Client: The site on this Clostridium HEPN domain-containing protein mixes acidic side chains with hydrophobic ones, across helices and a loop. How does a nanobody cover the greasy parts without stranding carboxylates away from water?

The target is: MERKVFIEGKNKSEQAYIGWESEELYLIGVKDGYKSSADDLLDKAILEGHKNRIDILDKYIFPIMFLYRHSIEISLKLIYRRVNGKIPTGHNLMTLWDRVDKDVLNLLNNDIKLKKLEEKYNTKIYRLNIDKKLLNEIKNLIKELQGIDSNGDVWRYLINKNGDLYFNKWKFIDYPNLKNTINYIYEFLDGLYCEVDEILVVRKS

The starting nanobody is: QLQLVESGGGLVQAGGSMRLSCAASRNIRYLPVGWHRQAPGKQRELVAKIHYGSTYYADSVKGRFTISRDNTKNTVYLQMNSLKVEDTAVYYCAAWSFVYNEEYWGQGTQVTVSS

Consultant: Comparing variants offers clues, though every structure and outcome here is computed, not measured. Numbering is sequential along each chain, with no antibody scheme. Mutations are always in the binder, and residues numbered above 115 are always the target's.

Client: I'm planning to introduce Tyr30Ala in CDR1, where the tyrosine rests against target Cys194. What happens to binding?

Consultant: Predicted binding decreases sharply. No reliable pose emerges, perhaps because a methyl group covers too little of the helix.

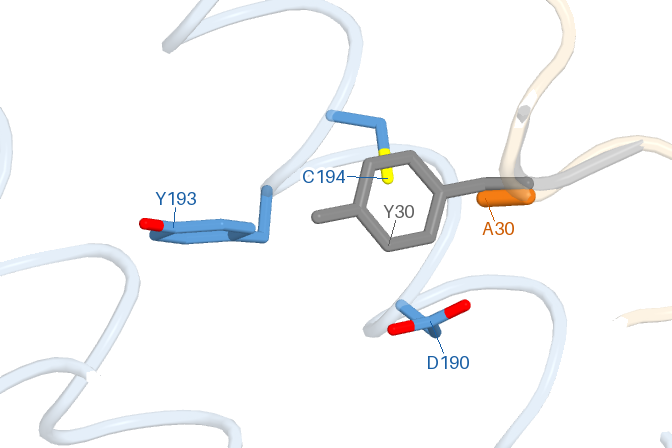
Tyr30Ala is overlaid on the earlier pose, with the old side chain gray, the new one orange, and target Asp190, Tyr193 and Cys194 blue. These views use one predicted model apiece and draw its polar contacts as dashes; a bond that most other predictions lack is treated as absent in the text.

Client: Arg29 forms a salt bridge with Asp197, and His51 in CDR2 touches and hydrogen-bonds to Glu187. What do Arg29Lys and His51Asn together do to the strength of the complex?

Consultant: They weaken it greatly in the prediction, leaving its geometry uncertain. Both alter partners of carboxylates, so either could be responsible.

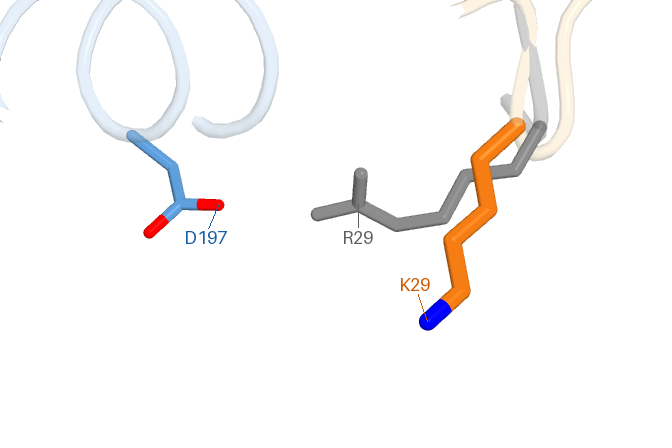
Arg29Lys is overlaid on the earlier pose beside target Asp197.

Client: Suppose Tyr30Phe were present, changing the ring on Cys194. Would this become a poorer binder?

Consultant: Yes, a far poorer one is predicted, with no dependable placement. Only the hydroxyl is removed, and the packing contact doesn't explain why that matters.

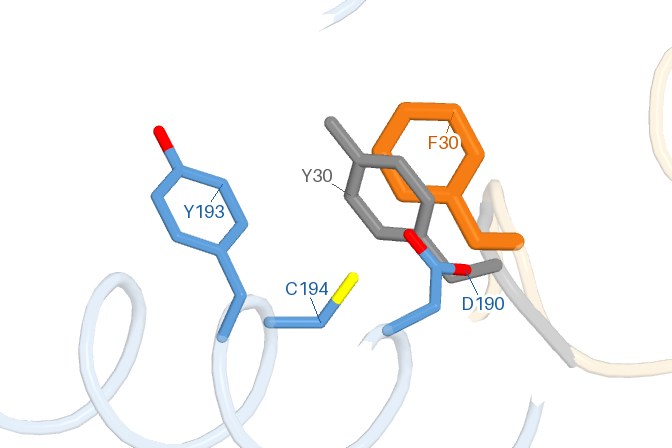
Tyr30Phe is overlaid on the earlier pose near target Asp190, Tyr193 and Cys194.

Client: Would the binder bind better or worse after Tyr30Thr, at that same contact with Cys194?

Consultant: Better, by prediction, making this the current lead. The binder shifts, and Thr30 lies against Tyr193, Cys194 and Asp197. Arg26 gains a hydrogen bond to the Cys194 backbone, Asn27 meets Val201, and Arg29 pairs with the target's Glu24, although His51 loses its bond to Glu187. A compact, branched side chain may let the loop settle differently.

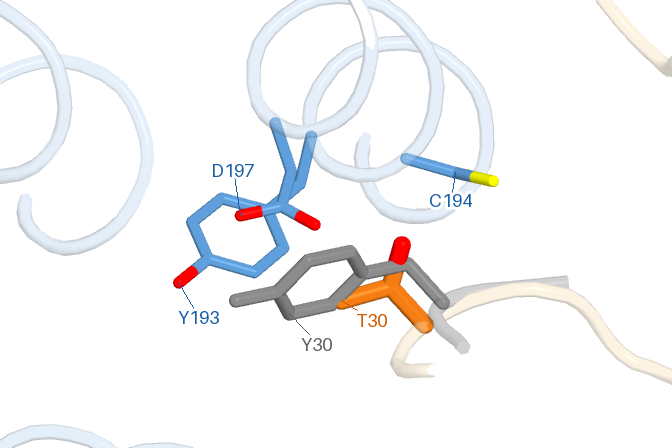
Tyr30Thr appears near target Tyr193, Cys194 and Asp197, with the old binder overlaid on the new pose.

Client: The binder's Leu31 also leans on Cys194. Would Leu31Tyr leave it binding any differently from the current lead?

Consultant: Yes, it is expected to bind much more weakly, and no convincing arrangement is found. The larger ring may not fit this pose.

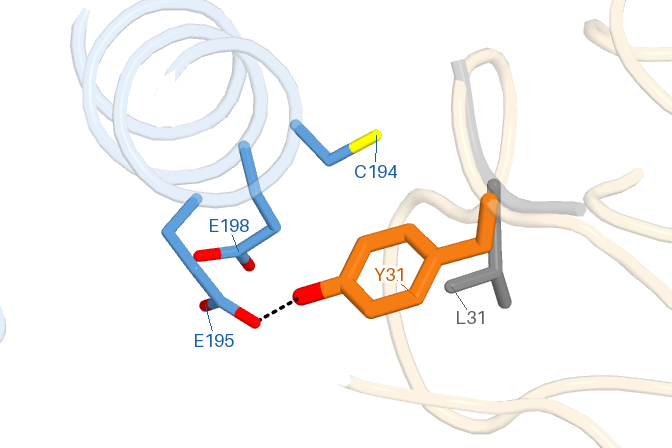
Leu31Tyr is shown with target Cys194, Glu195 and Glu198.

Client: Arg26 bonds to the Cys194 backbone, pairs with Glu195 and touches Glu198. Tyr52 hydrogen-bonds to Asp190 and contacts the target's Ile28 and Tyr193. Do Arg26Phe and Tyr52Phe together push affinity up or down?

Consultant: Far down, as computed, with the pose unresolved. Stripping polar partners from an acidic surface is a plausible cause, but the two effects can't be separated.

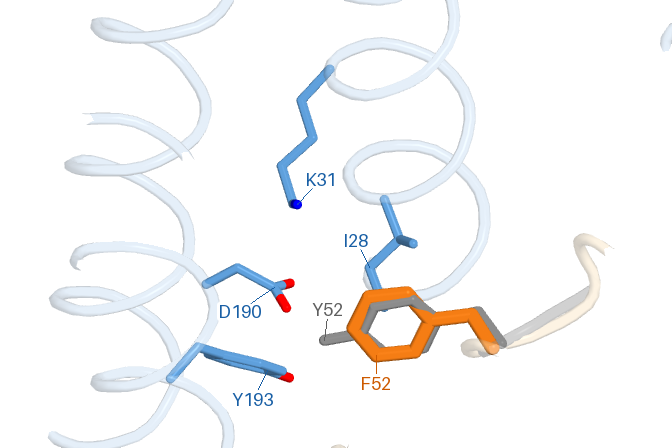
Tyr52Phe is overlaid on the earlier pose among target Ile28, Lys31, Asp190 and Tyr193.

Client: I'm planning to combine Leu31Tyr, at the Cys194 contact, with Gly53Asp, where the CDR2 glycine has no lasting partner. What happens to binding?

Consultant: Modelled binding increases, and both mutations join Thr30 in the current lead. The pose moves again: Tyr31 packs and hydrogen-bonds with Glu195, Arg29 pairs with Asp190, and Thr30 gains Asp190 and Gly191. Arg26 loses its bond to Cys194, and Asn27 loses both its backbone bond to Glu198 and its Val201 contact. Since Leu31Tyr alone fares badly, Asp53 makes the difference here, presumably indirectly, as it has no steady contact either.

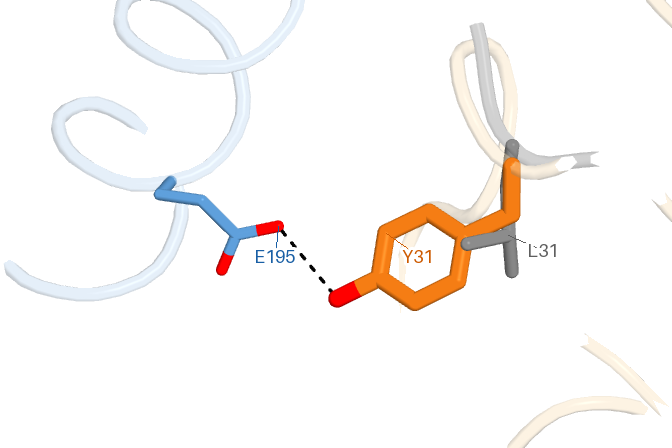
Leu31Tyr appears beside target Glu195, with the old binder overlaid on the new pose.

Client: The binder's Asn27 now only grazes Glu198. What does Asn27Leu do to the strength of the complex?

Consultant: It is predicted to weaken it severely, leaving no trustworthy pose. So faint a contact doesn't explain that; asparagine may support the loop's shape.

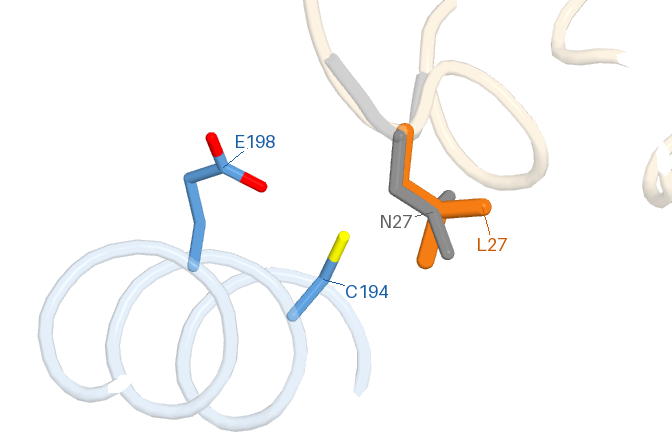
Asn27Leu is overlaid on the earlier pose near target Cys194 and Glu198.

Client: Suppose Arg29Tyr replaced the arginine paired with Asp190. Would this become a poorer binder?

Consultant: Yes, a much poorer one in the prediction, which cannot place it reliably. A neutral ring probably can't substitute for the salt bridge.

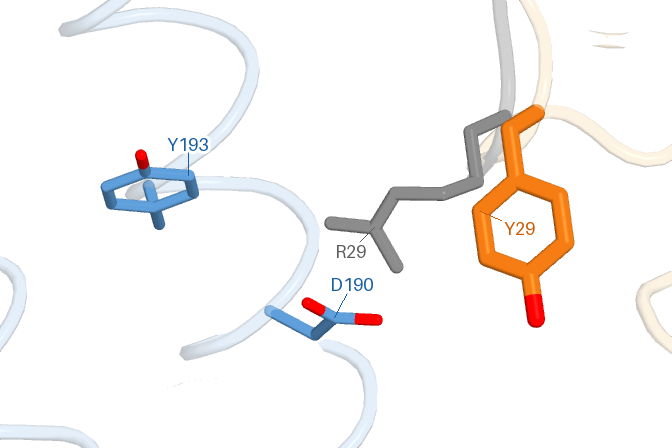
Arg29Tyr is overlaid on the earlier pose near target Asp190 and Tyr193.

Client: Beside that salt bridge, Thr30 covers Asp190, Gly191 and Cys194. Would the binder bind better or worse after Arg29Lys with Thr30Ser?

Consultant: Worse, apparently, as modelled. Both new residues just rest on Cys194. His51 regains its Glu187 bond and Val99 reaches Leu192, but packing is lost between Tyr31 and Glu195, Tyr52 and Glu187, and Phe98 and Leu134. Letting go of Asp190 may be the cost, through either mutation.

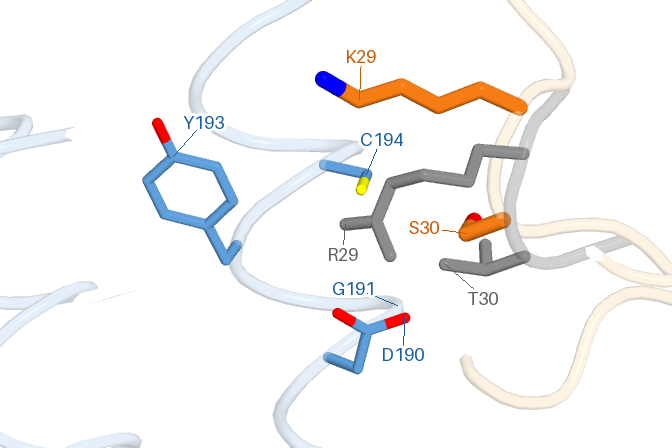
Thr30Ser and Arg29Lys are shown with target Asp190, Gly191, Tyr193 and Cys194.

Client: Would Thr30Tyr, restoring the starting residue where threonine covers Asp190, Gly191 and Cys194, leave it binding any differently from the current lead?

Consultant: Yes, far more weakly, by prediction. Tyr30 contacts Gly191, Cys194 and Glu195, even hydrogen-bonding to the last. However, Arg29 loses its salt bridge, Arg26 leaves Glu198, and Tyr31 stops packing against Glu195. The ring seems to gain contacts at its neighbours' expense.

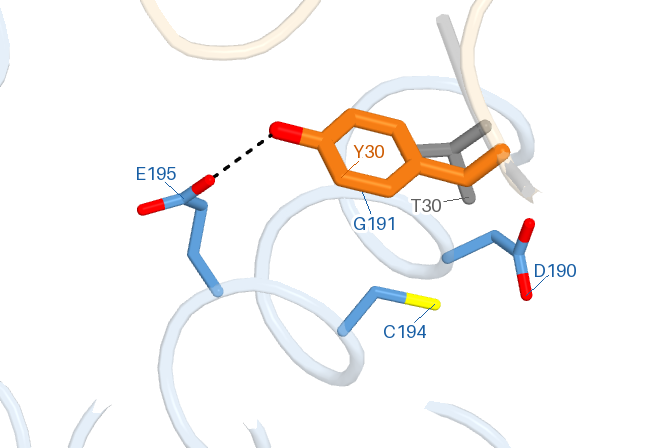
Thr30Tyr is shown with target Asp190, Gly191, Cys194 and Glu195.

Client: I'd welcome your opinion on whether Thr30Gln, on that same patch, pushes affinity up or down.

Consultant: Computed affinity goes steeply down, with no settled pose. Glutamine is also polar, but probably too long and flexible to sit as threonine does.

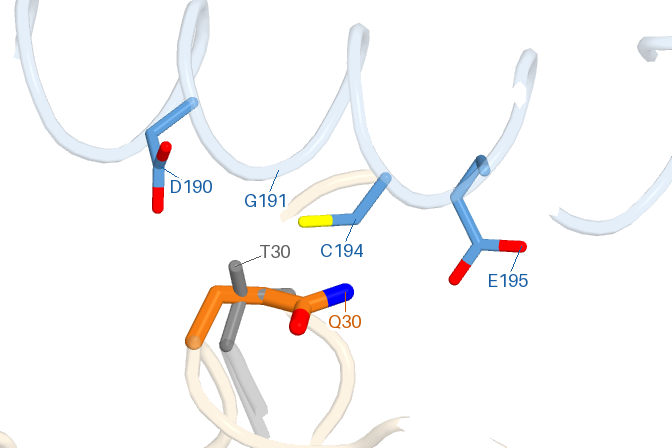
Thr30Gln is shown with target Asp190, Gly191, Cys194 and Glu195.

Client: I'm planning to introduce Pro32Thr, at a CDR1 proline with no consistent target contact. What happens to binding?

Consultant: Predicted binding increases, so this design becomes the current lead. Thr32 has no steady contact either, but His51 now touches and hydrogen-bonds to Glu187, while Tyr31 keeps its Glu195 bond without the packing. Replacing proline may free the backbone to adjust.

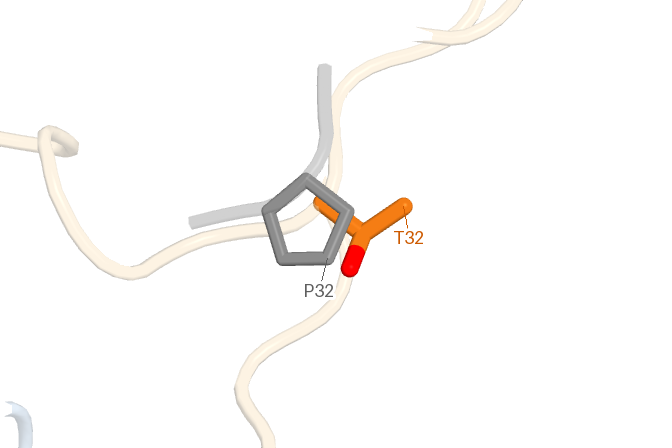
Pro32Thr is shown with no target residue close enough to draw.

Client: In CDR3, Val99 sits against Ile130, Gly191 and Glu195. Tyr100 lies along Leu128, Asn129 and Glu195, hydrogen-bonding to that glutamate. What do Val99His and Tyr100Asn do to the complex?

Consultant: They are expected to weaken it drastically, and no credible pose remains. More polar replacements probably suit this partly hydrophobic patch poorly, though neither can be singled out.

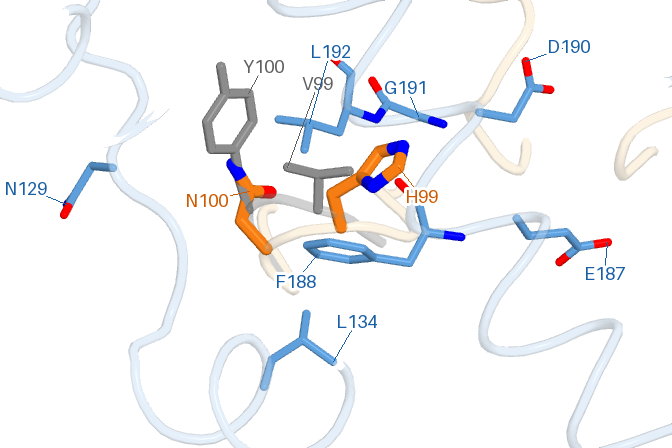
Val99His and Tyr100Asn are overlaid on the earlier pose among target Asn129, Leu134, Glu187, Phe188, Asp190, Gly191 and Leu192.

Client: Suppose Tyr100Leu alone were present, where the ring meets Leu128, Asn129 and Glu195. Would this become a poorer binder?

Consultant: No, it is predicted to be about as good, and the current lead keeps Tyr100. Leu100 touches only Glu195, and binder Gln1 loses Tyr126. Meanwhile Val99 trades Glu195 for Phe188 and Leu192, and Tyr31 packs against Glu195 again, which may compensate.

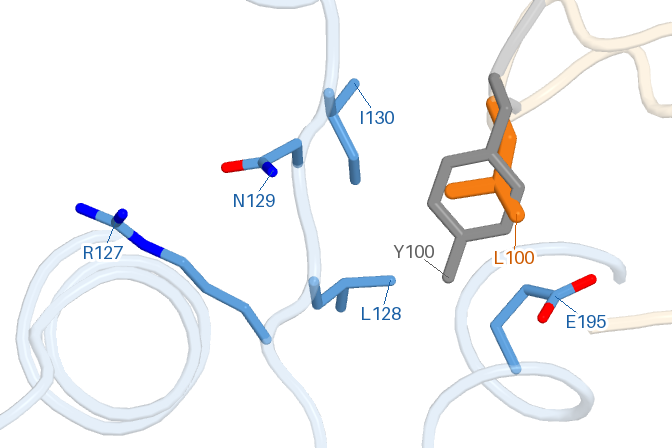
Tyr100Leu is shown with target Arg127, Leu128, Asn129, Ile130 and Glu195.

Client: Would the binder bind better or worse after Arg29Lys alone, at the salt bridge to Asp190?

Consultant: Worse, the prediction says. Lysine still pairs with Asp190, so charge alone seems insufficient. Arginine's broad guanidinium group may hold the carboxylate with better geometry.

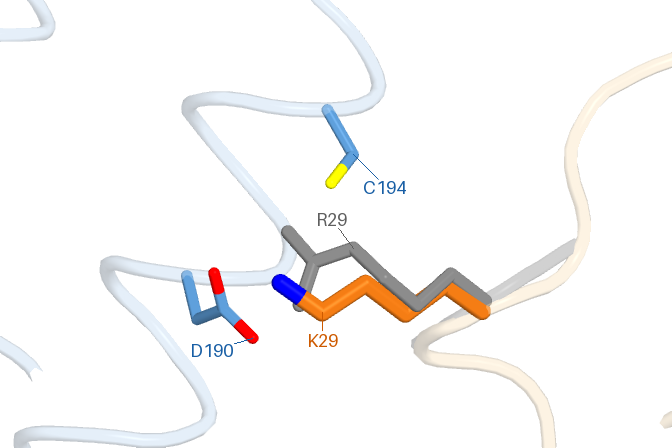
Arg29Lys is shown with target Asp190 and Cys194.

Client: Tyr52 rests on Glu187 and Asp190, hydrogen-bonding to the latter. Would Tyr52Ile leave it binding any differently from the current lead?

Consultant: Yes, much more weakly as computed, with its placement in doubt. Isoleucine lacks both the flat ring and the hydroxyl, and either could matter.

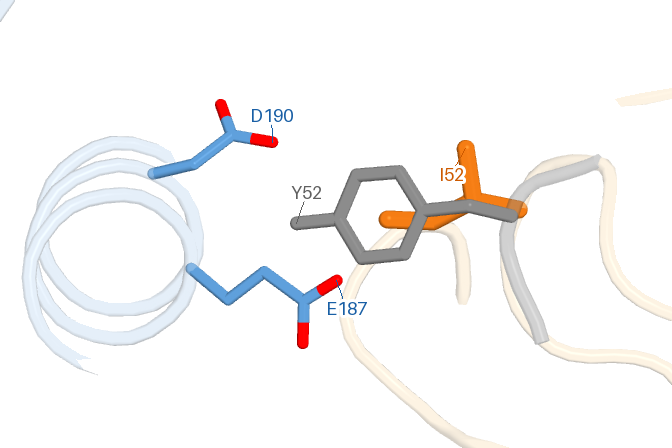
Tyr52Ile is overlaid on the earlier pose near target Glu187 and Asp190.

Client: Thr30 covers Asp190, Gly191 and Cys194, and Tyr31 bonds to Glu195. In your opinion, do Thr30Met and Tyr31Asn together push affinity up or down?

Consultant: Predicted affinity goes a long way down. The binder repositions, with Met30 against Phe188, Gly191 and Leu192, and Asn31 lacking a stable partner. Val99 gains backbone-to-backbone hydrogen bonds with Asn129 and Ile130, but His51 leaves Glu187 and Phe98 leaves Tyr184. Those losses seem to outweigh the gains, whichever mutation drives them.

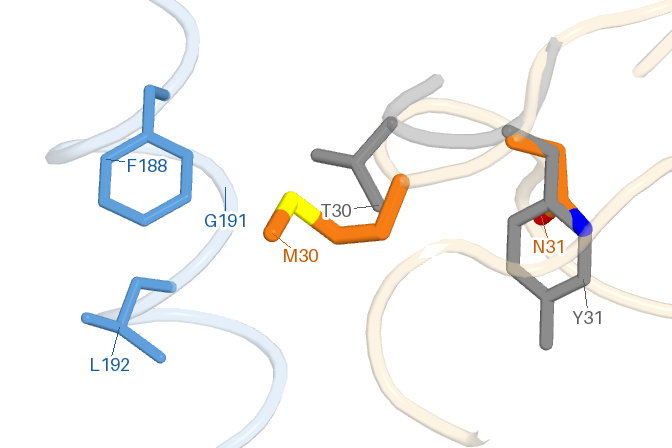
Thr30Met and Tyr31Asn appear near target Phe188, Gly191 and Leu192, with the old binder overlaid on the new pose.

Client: Which design comes out best overall?

Consultant: The one carrying Tyr30Thr, Leu31Tyr, Pro32Thr and Gly53Asp. It is predicted to bind far better than the start, with a confidently modelled interface.

Its sequence is: QLQLVESGGGLVQAGGSMRLSCAASRNIRTYTVGWHRQAPGKQRELVAKIHYDSTYYADSVKGRFTISRDNTKNTVYLQMNSLKVEDTAVYYCAAWSFVYNEEYWGQGTQVTVSS

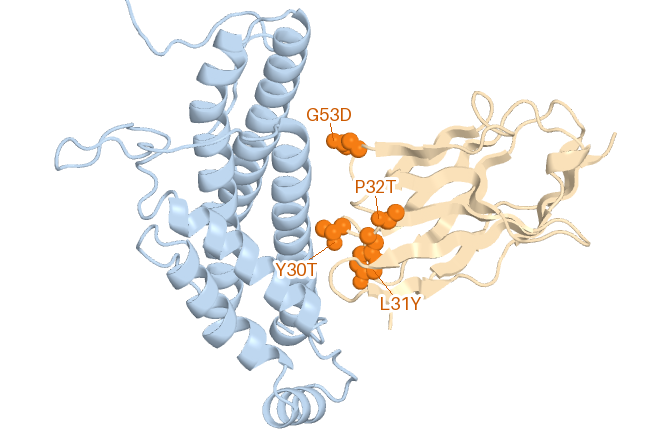
The whole final complex shows the target in pale blue and the binder in pale orange, with side chains that differ from the start as orange spheres.

Client: So what does this target want from a binder?

Consultant: The predictions favor positive charges and hydrogen-bond donors facing the target's carboxylates: Arg29 and Tyr52 at Asp190, His51 at Glu187, and Arg26 and Tyr31 at Glu195. They prefer compact threonine at binder position 30, close against the helix at Gly191 and Cys194. Hydrophobic CDR3 residues cover the greasy parts, with Phe98 on Leu134, Tyr184 and Phe188, and Val99 on Ile130, while position 100 accepts tyrosine or leucine. Residues without steady contacts count too: Thr32 is preferred to proline, and Tyr31 is favored only alongside Asp53.

They argue against lysine or tyrosine at binder position 29, alanine, glutamine or the aromatic rings tried at 30, leucine at 27, isoleucine at 52, and making 99 and 100 more polar together. Above all, they discourage adding contacts at the cost of the existing partners of Glu187, Asp190 and Glu195.